User: The surface this binder covers is made of a short helix, a strand and several nearby loops on a DUF192 domain-containing protein from Betaproteobacteria. The binder is a 94-residue minibinder.

Target sequence: MSSVMFLRNVSLALGLMTCGASHAAPIIELSAGMHRIEAEVVSNPGTRATGLMHRPSMPAHRGMLFVFPDAGVQCFWMKNTLIPLSIAFLDDDGRIVQIADMQPQSLDNHCSSKPVRFALEMNAGWFKSRGLAAGAKINGIGKAPAGQ

Starting binder: MIIERIPHGDGITFEITVFADDDDDDDDDVWIIYVEIKGYTENGVYNYAEAYEYPKSDSKRTAFQKALEDAKEAAKHFAKAVLKVERAIRRARQ

Here is the predicted structure of the unmutated complex.
């Protein structure tokens, strides 16, 4: 029995994120020009693996910053993610290397074009509607805990 | 924790790590099992991660074994993404 696909419909647990988990994500403020971001930081293997899985929505100013311990080609898919997202892969200075739009529940992988230690997920279209593209700077990533 | 190394072919070797939090709590009807898959090629390392859920009618050991098998299947899909990037790297060198 393949139980992983069976449990993706447990979205009814949405909206009640217990903050008692030992891996609760800190929130830091990032910025891109005049645009403010409240980013949940996922810096360890468990919280990175969870990501935004099963979230039914995310406020427009919220995002998730993935922090990895070592540079690598980071690959994301949206199999268990319910909302459309845009992902920006960032270099160590916070500059956008590339952006990909990701459809909910897709099995397509979106990989960085080169090794990176950071990725920022926002609601779909967040970067484009603000004129942000490759080369734009995301400030504040230095506030994040080191990747584990 | 389970760590398994699997040659895939096409110049890729996978390292699959399956783990869970030590403090699974009693308010869950499910085991949450995390998977990290690293793909190694001559050009570098590729990372993929996922969280799986299994009913607690399974033993924890059974959930881990199911997670490992599901991760091996995920690795086949991940390999396609790895090869796509590898082809792009080769084209950029020309």

How do they meet?

Advisor: Every structure and binding effect here is a computed prediction, with no laboratory measurement behind it. The binder's fourth strand pairs with the target's strand at V73 and C75, then runs past target W77, A49 and M53. Neighbouring binder strands cover the target helix around P45, and the binder's helix reaches target C75 and N109. Each candidate is compared with the parent sequence, the best design up to that point.

User: Binder D27 sits in a loop with no steady target contact. What is your best estimate: does D to E at position 27 strengthen, weaken or preserve binding?

Advisor: It preserves it, by this estimate. Glutamate finds no steady partner either, though binder H77 now rests against target W77. Keeping the same charge away from the interface probably changes little. The parent sequence stays.

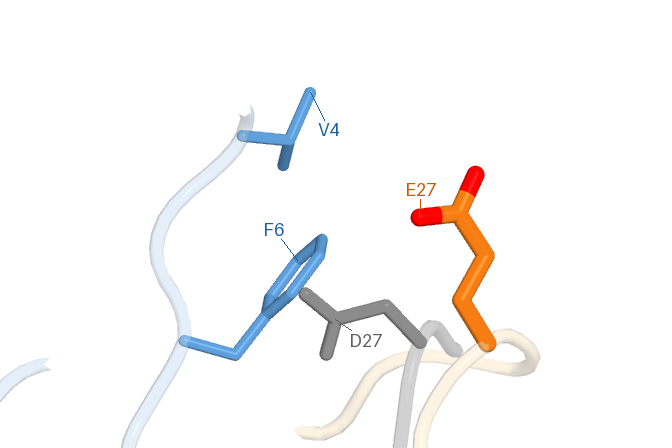
D to E at position 27 near target V4 and F6, with the old binder laid onto the new pose, the old side chain gray, the new one orange and target residues blue. Throughout, dashed lines are the polar contacts of just the one model drawn; the discussion ignores those that don't recur across predictions.

User: Binder E50, on the fourth strand, lies against target W77. With E to D at position 50, does the candidate bind less well than the parent sequence?

Advisor: Yes, less well, by prediction. Aspartate keeps that contact and adds a hydrogen bond to W77, but the pose shifts. Its poor fit to strand geometry may outweigh the new bond. It is not kept.

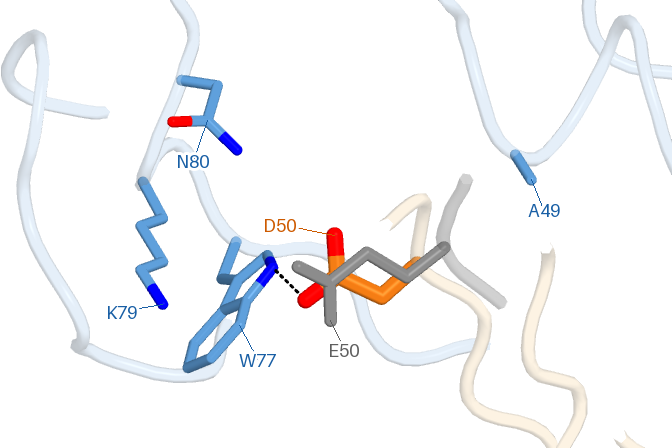
E to D at position 50, with target A49, W77, K79 and N80.

User: Take F to M at position 19, E to P at 50 and E to H at 53. The old residues touch target P45 and G46, W77, and L7, respectively. Is the effect on affinity positive, negative or null?

Advisor: Strongly negative, as computed, and no reliable pose emerges. Proline lacks a backbone NH and might disrupt the strand, but the substitutions cannot be judged separately.

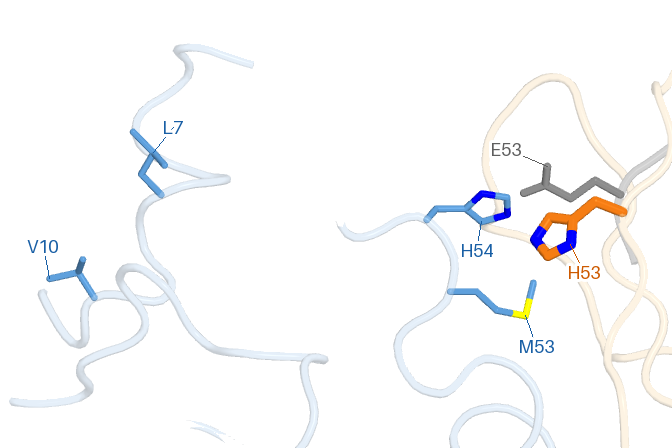
E to H at position 53, with target L7, V10, M53 and H54.

User: Binder A49, on the fourth strand, rests against the target's own A49. Will the target be bound less tightly after A to I at position 49?

Advisor: Yes, far less tightly in the prediction. Isoleucine touches target P45, R48 and A49, but the binder moves, and its E36 loses both the P45 contact and a salt bridge to target R48. The space against this helix seems to suit a small side chain.

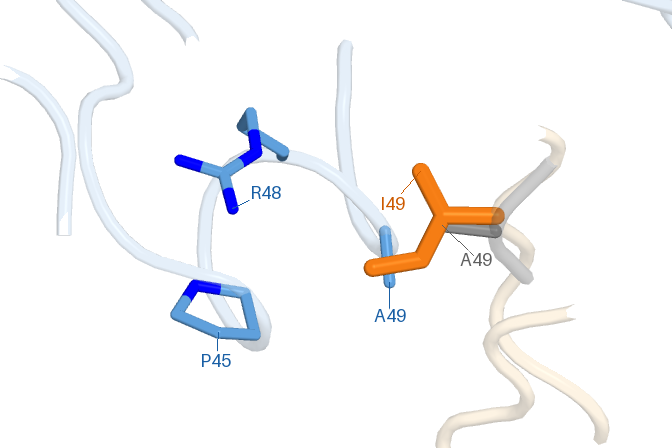
A to I at position 49, with target P45, R48 and A49.

User: Binder Y46 leans on target V73 where the strands pair. Is Y to L at position 46 harmful or helpful?

Advisor: Very harmful, apparently: the prediction no longer places the binder with confidence. Leucine is hydrophobic too, so the site may need the broad, flat ring of tyrosine.

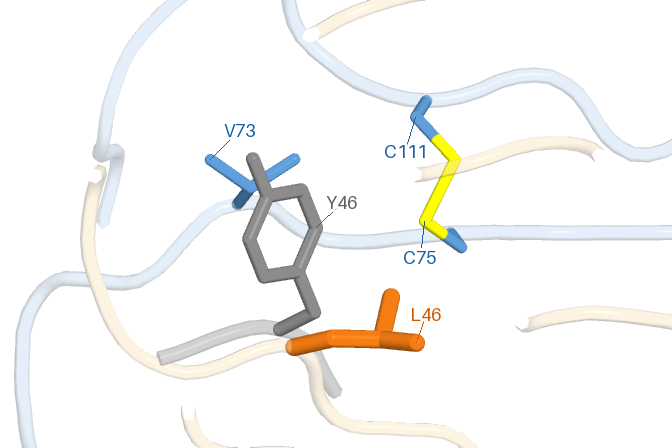
Y to L at position 46, laid onto the earlier design's pose, with target V73, C75 and C111.

User: Consider I to E at position 32, E to A at 50 and F to M at 78. Binder I32 has no steady contact, E50 meets target W77, and F78, in the helix, meets target C75. Does this candidate hold on more tightly?

Advisor: Seemingly not; its predicted grip loosens greatly. In a shifted pose, E32 only grazes target T50 and M53, A50 grazes target A49, and M78 has no steady partner. Losing the packing on W77 and C75 at these positions could explain it, though no substitution is isolated.

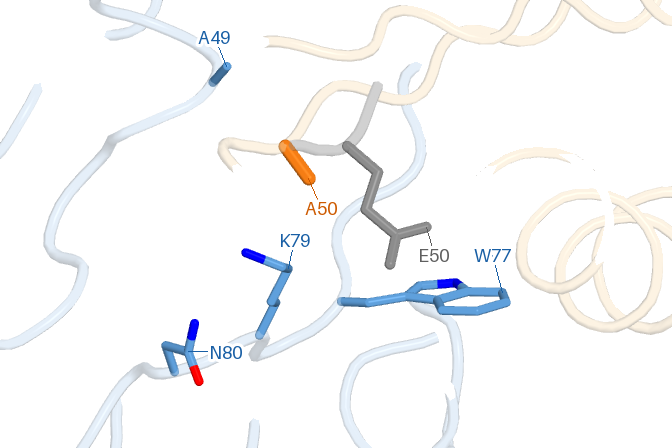
E to A at position 50, with target A49, W77, K79 and N80.

User: What is your estimate for V to L at position 30, Y to E at 46 and E to M at 53? Binder V30 has no steady contact, while Y46 touches target V73 and E53 touches target L7.

Advisor: They weaken binding sharply, by this estimate, and leave the pose uncertain. Removing the ring at 46 is a plausible cause, although the other substitutions may contribute.

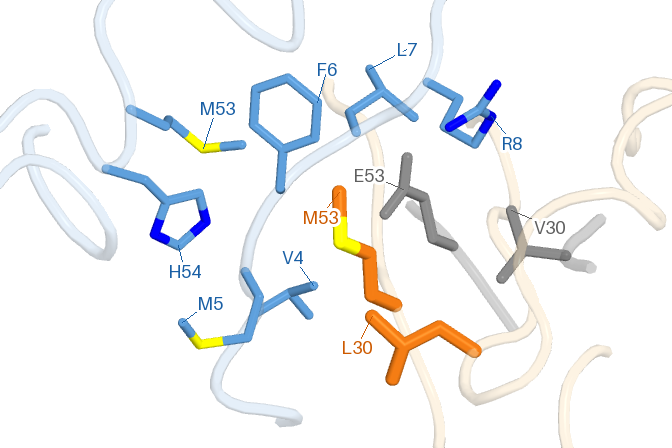
E to M at position 53 and V to L at 30, with target residues including F6, L7, M53 and H54.

User: With Y to R at position 46, replacing the ring against target V73, does the candidate bind less well?

Advisor: Yes, much less well in the model, with no dependable pose. A flexible, charged arginine is presumably a poor substitute for an aromatic ring beside valine.

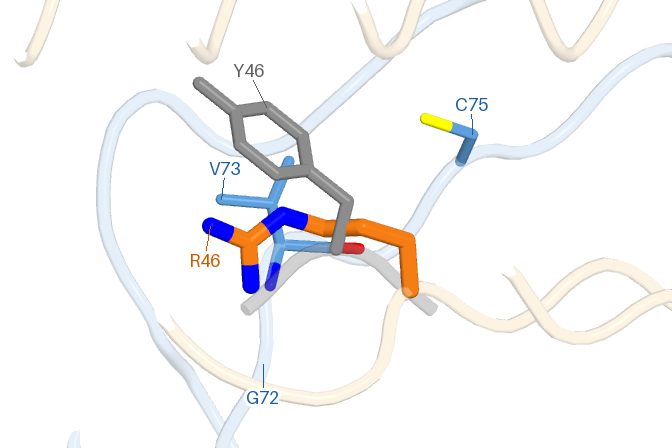
Y to R at position 46, with target G72, V73 and C75.

User: Now combine E to D at position 50, P to K at 55 and F to Y at 78. Binder E50 contacts target W77, P55 nothing steadily, and F78 target C75. Is the effect positive, negative or null?

Advisor: The predicted effect is strongly negative. The pose changes, D50 hydrogen-bonds to W77, and K55 stays free. Y78 moves to target W77 and N109, while binder Y48 takes up C75. The loss exceeds that from aspartate alone, perhaps because the added hydroxyl at 78 disturbs the packing.

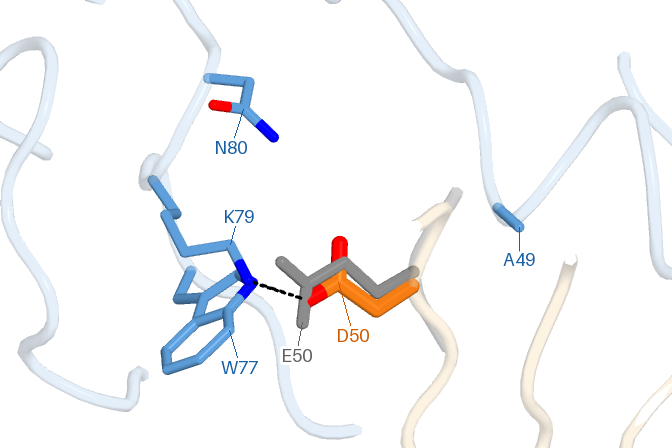
E to D at position 50, with target A49, W77, K79 and N80.

User: Will the target be bound less tightly after just P to K at position 55, where proline has no steady contact?

Advisor: No, about equally tightly, as modelled. The pose shifts, but lysine also stays clear of the target, which suggests it was not the main problem in the previous candidate. The parent sequence is still the starting binder.

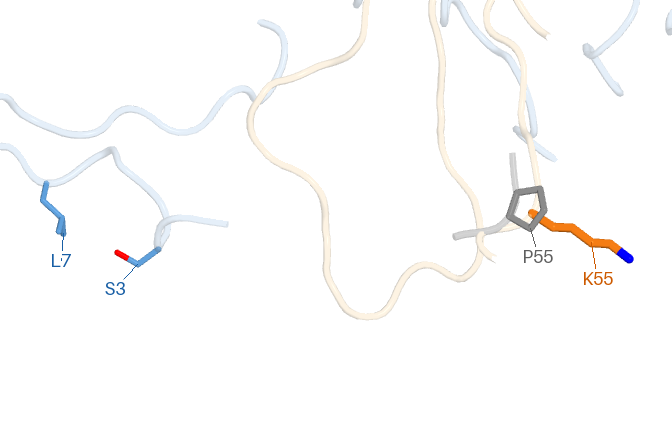
P to K at position 55, with target S3 and L7.

User: Are E to D at position 50, A to D at 51 and A to V at 81 harmful or helpful together? The old residues lie against target W77, M53 and N109, respectively.

Advisor: Very harmful, the prediction suggests. In an altered pose, D50 stays on W77 and forms a salt bridge with target K79, and V81 keeps N109. D51 merely brushes target M53, K79 and N80. A charge may suit the hydrophobic M53 poorly, and adjacent aspartates may destabilize the strand.

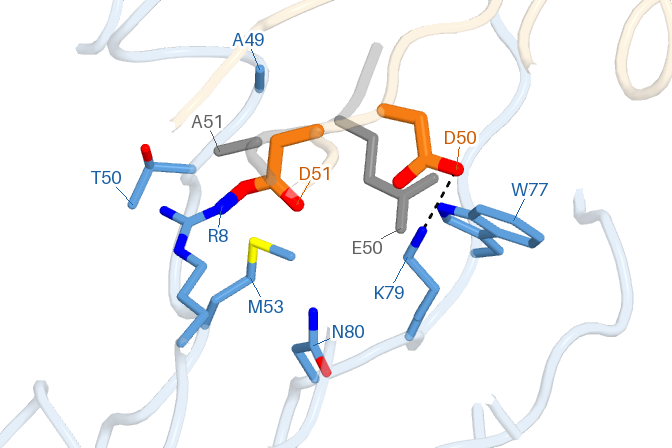
E to D at position 50 and A to D at 51, with target residues including M53, W77, K79 and N80.

User: Take D to E at position 21, E to A at 36 and N to Q at 47. Binder D21 has no steady contact, and E36 meets target P45 and R48. N47 pairs its backbone with target V73 and C75, and both touches and hydrogen-bonds to Q74. Does this candidate hold on more tightly?

Advisor: Seemingly not; its computed grip is far looser, and the pose moves. Q47 keeps the backbone pairing and touches Q74 but loses that hydrogen bond. A36 loses the salt bridge and packing, and E21 skims target G46. Binder E50 gains a hydrogen bond to target N80, which apparently cannot offset the losses.

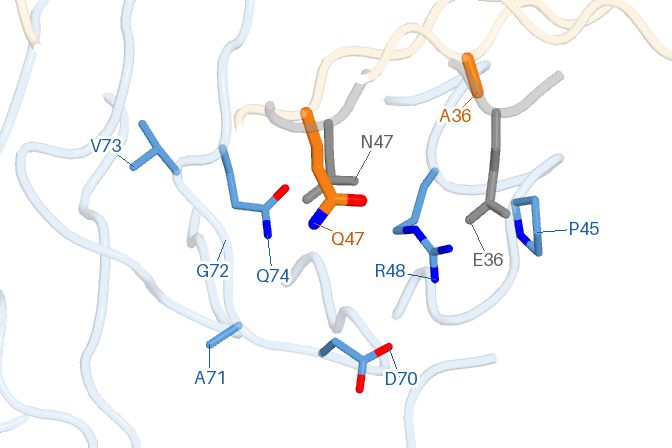
N to Q at position 47 and E to A at 36, with target residues including P45, R48, V73 and Q74.

User: How would you estimate Y to M at position 46, E to L at 50 and V to I at 85? Binder Y46 rests on target V73 and E50 on W77, while V85 scarcely reaches target C111.

Advisor: Binding weakens greatly, by this estimate, and no pose is trustworthy. That fits the other replacements of Y46, though the blame may be shared.

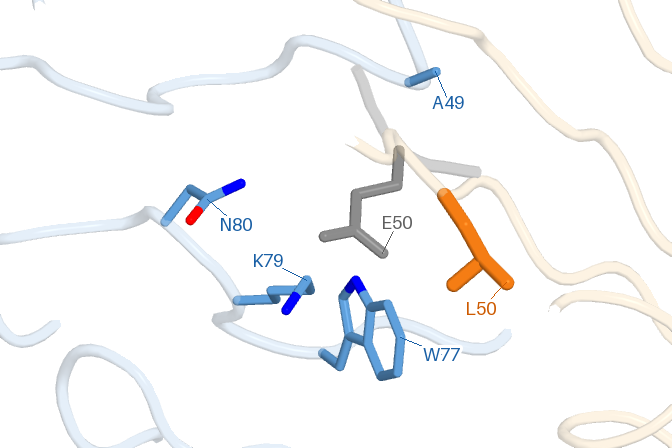
E to L at position 50, with target A49, W77, K79 and N80.

User: Consider Y to F at position 48, A to P at 51 and S to T at 57. Binder Y48 packs against and hydrogen-bonds to target W77, A51 touches target M53, and S57 is in a loop without steady contact. Does this candidate bind less well?

Advisor: No, it is predicted to bind better, and it becomes the parent sequence. F48 gives up the hydrogen bond but touches target W77 and N109. P51 spreads across target A49, T50 and M53, while T57 stays free. As the pose adjusts, binder H77 gains target W77 and L107, F19 loses G46, and E36 loses P45. Broader nonpolar packing may explain the gain, but no single substitution can claim it.

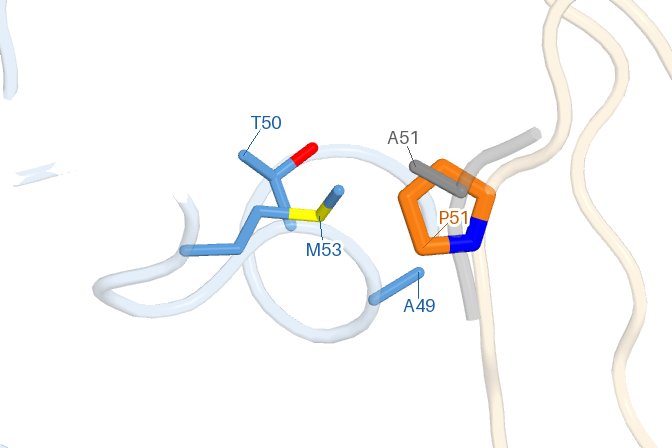
A to P at position 51, with target A49, T50 and M53.

User: On that parent sequence, is the effect of F to M at position 19, F to T at 78 and A to L at 81 positive, negative or null? The old residues touch target P45, C75 and N109, respectively.

Advisor: Strongly negative by prediction, without a credible pose. Removing two aromatic rings while enlarging a small interface residue may spoil the fit. The candidate is set aside.

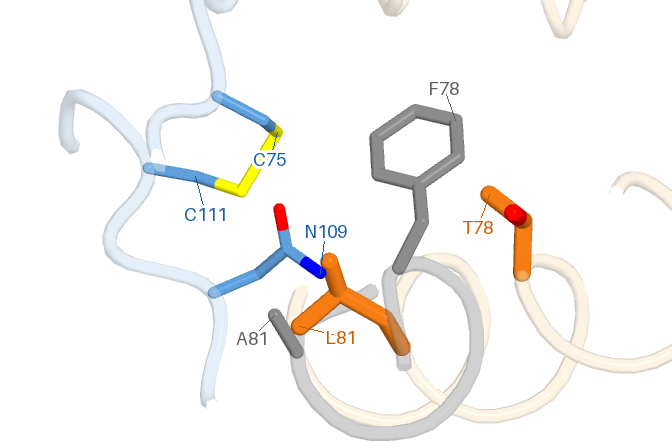
A to L at position 81 and F to T at 78, with target C75, N109 and C111.

User: In the current parent sequence, binder E50 both touches and hydrogen-bonds to target W77. Will the target be bound less tightly after E to T at position 50?

Advisor: No, more tightly, as computed, so this substitution is kept. Threonine makes the same two interactions in a shifted pose, so the contacts alone do not explain the gain. Its branched side chain favors strands, which could be why it helps where aspartate hurt.

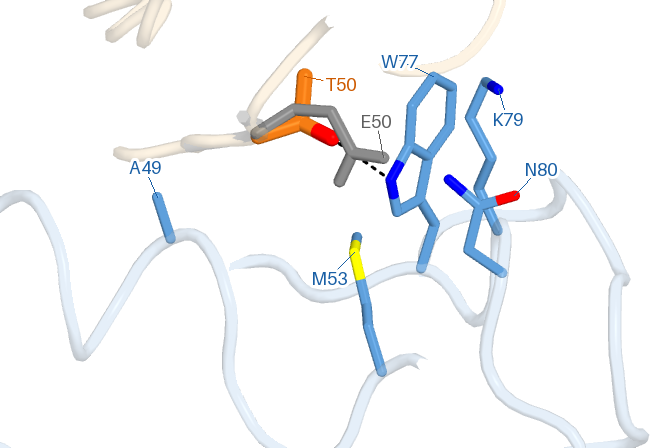
E to T at position 50, with target A49, M53, W77, K79 and N80.

User: Which design comes out best, and what does this target want?

Advisor: The best carries Y to F at position 48, E to T at 50, A to P at 51 and S to T at 57. It is predicted to bind far better than the start, with a confidently modelled interface.

Final binder: MIIERIPHGDGITFEITVFADDDDDDDDDVWIIYVEIKGYTENGVYNFATPYEYPKTDSKRTAFQKALEDAKEAAKHFAKAVLKVERAIRRARQ

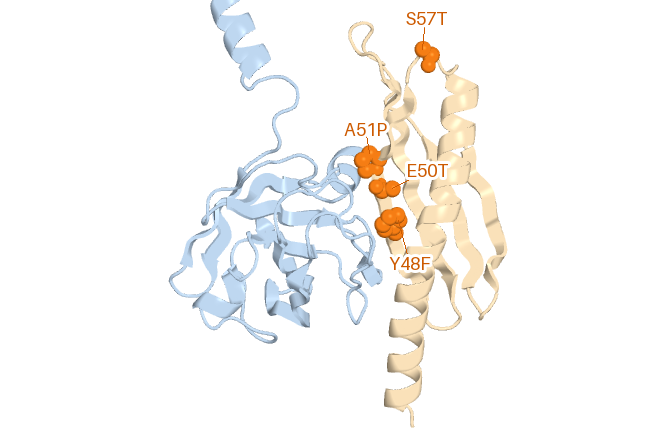
The whole final complex, with the target pale blue, the binder pale orange and the side chains that differ from the start as orange spheres.

The predictions favor a binder strand that pairs with target V73 and C75 through V45 and N47, with N47 also hydrogen-bonding to target Q74. Along that strand they favor tyrosine at 46 against target V73, a small alanine at 49 against target A49, and threonine at 50 against target W77. F48 on target W77 and N109 and P51 on target A49, T50 and M53 are supported only as part of a combination.

Around the strand, binder F19 and Y34 cover target P45 and G46, while helix residues A74, H77, F78 and A81 meet target W77, L107, C75 and N109, respectively. The predictions argue against losing the ring at 46, adding bulk at 49 and placing aspartate at 50. Less certainly, since these came only in combinations, they discourage a charge at 51 and replacing F19, N47, F78 or A81.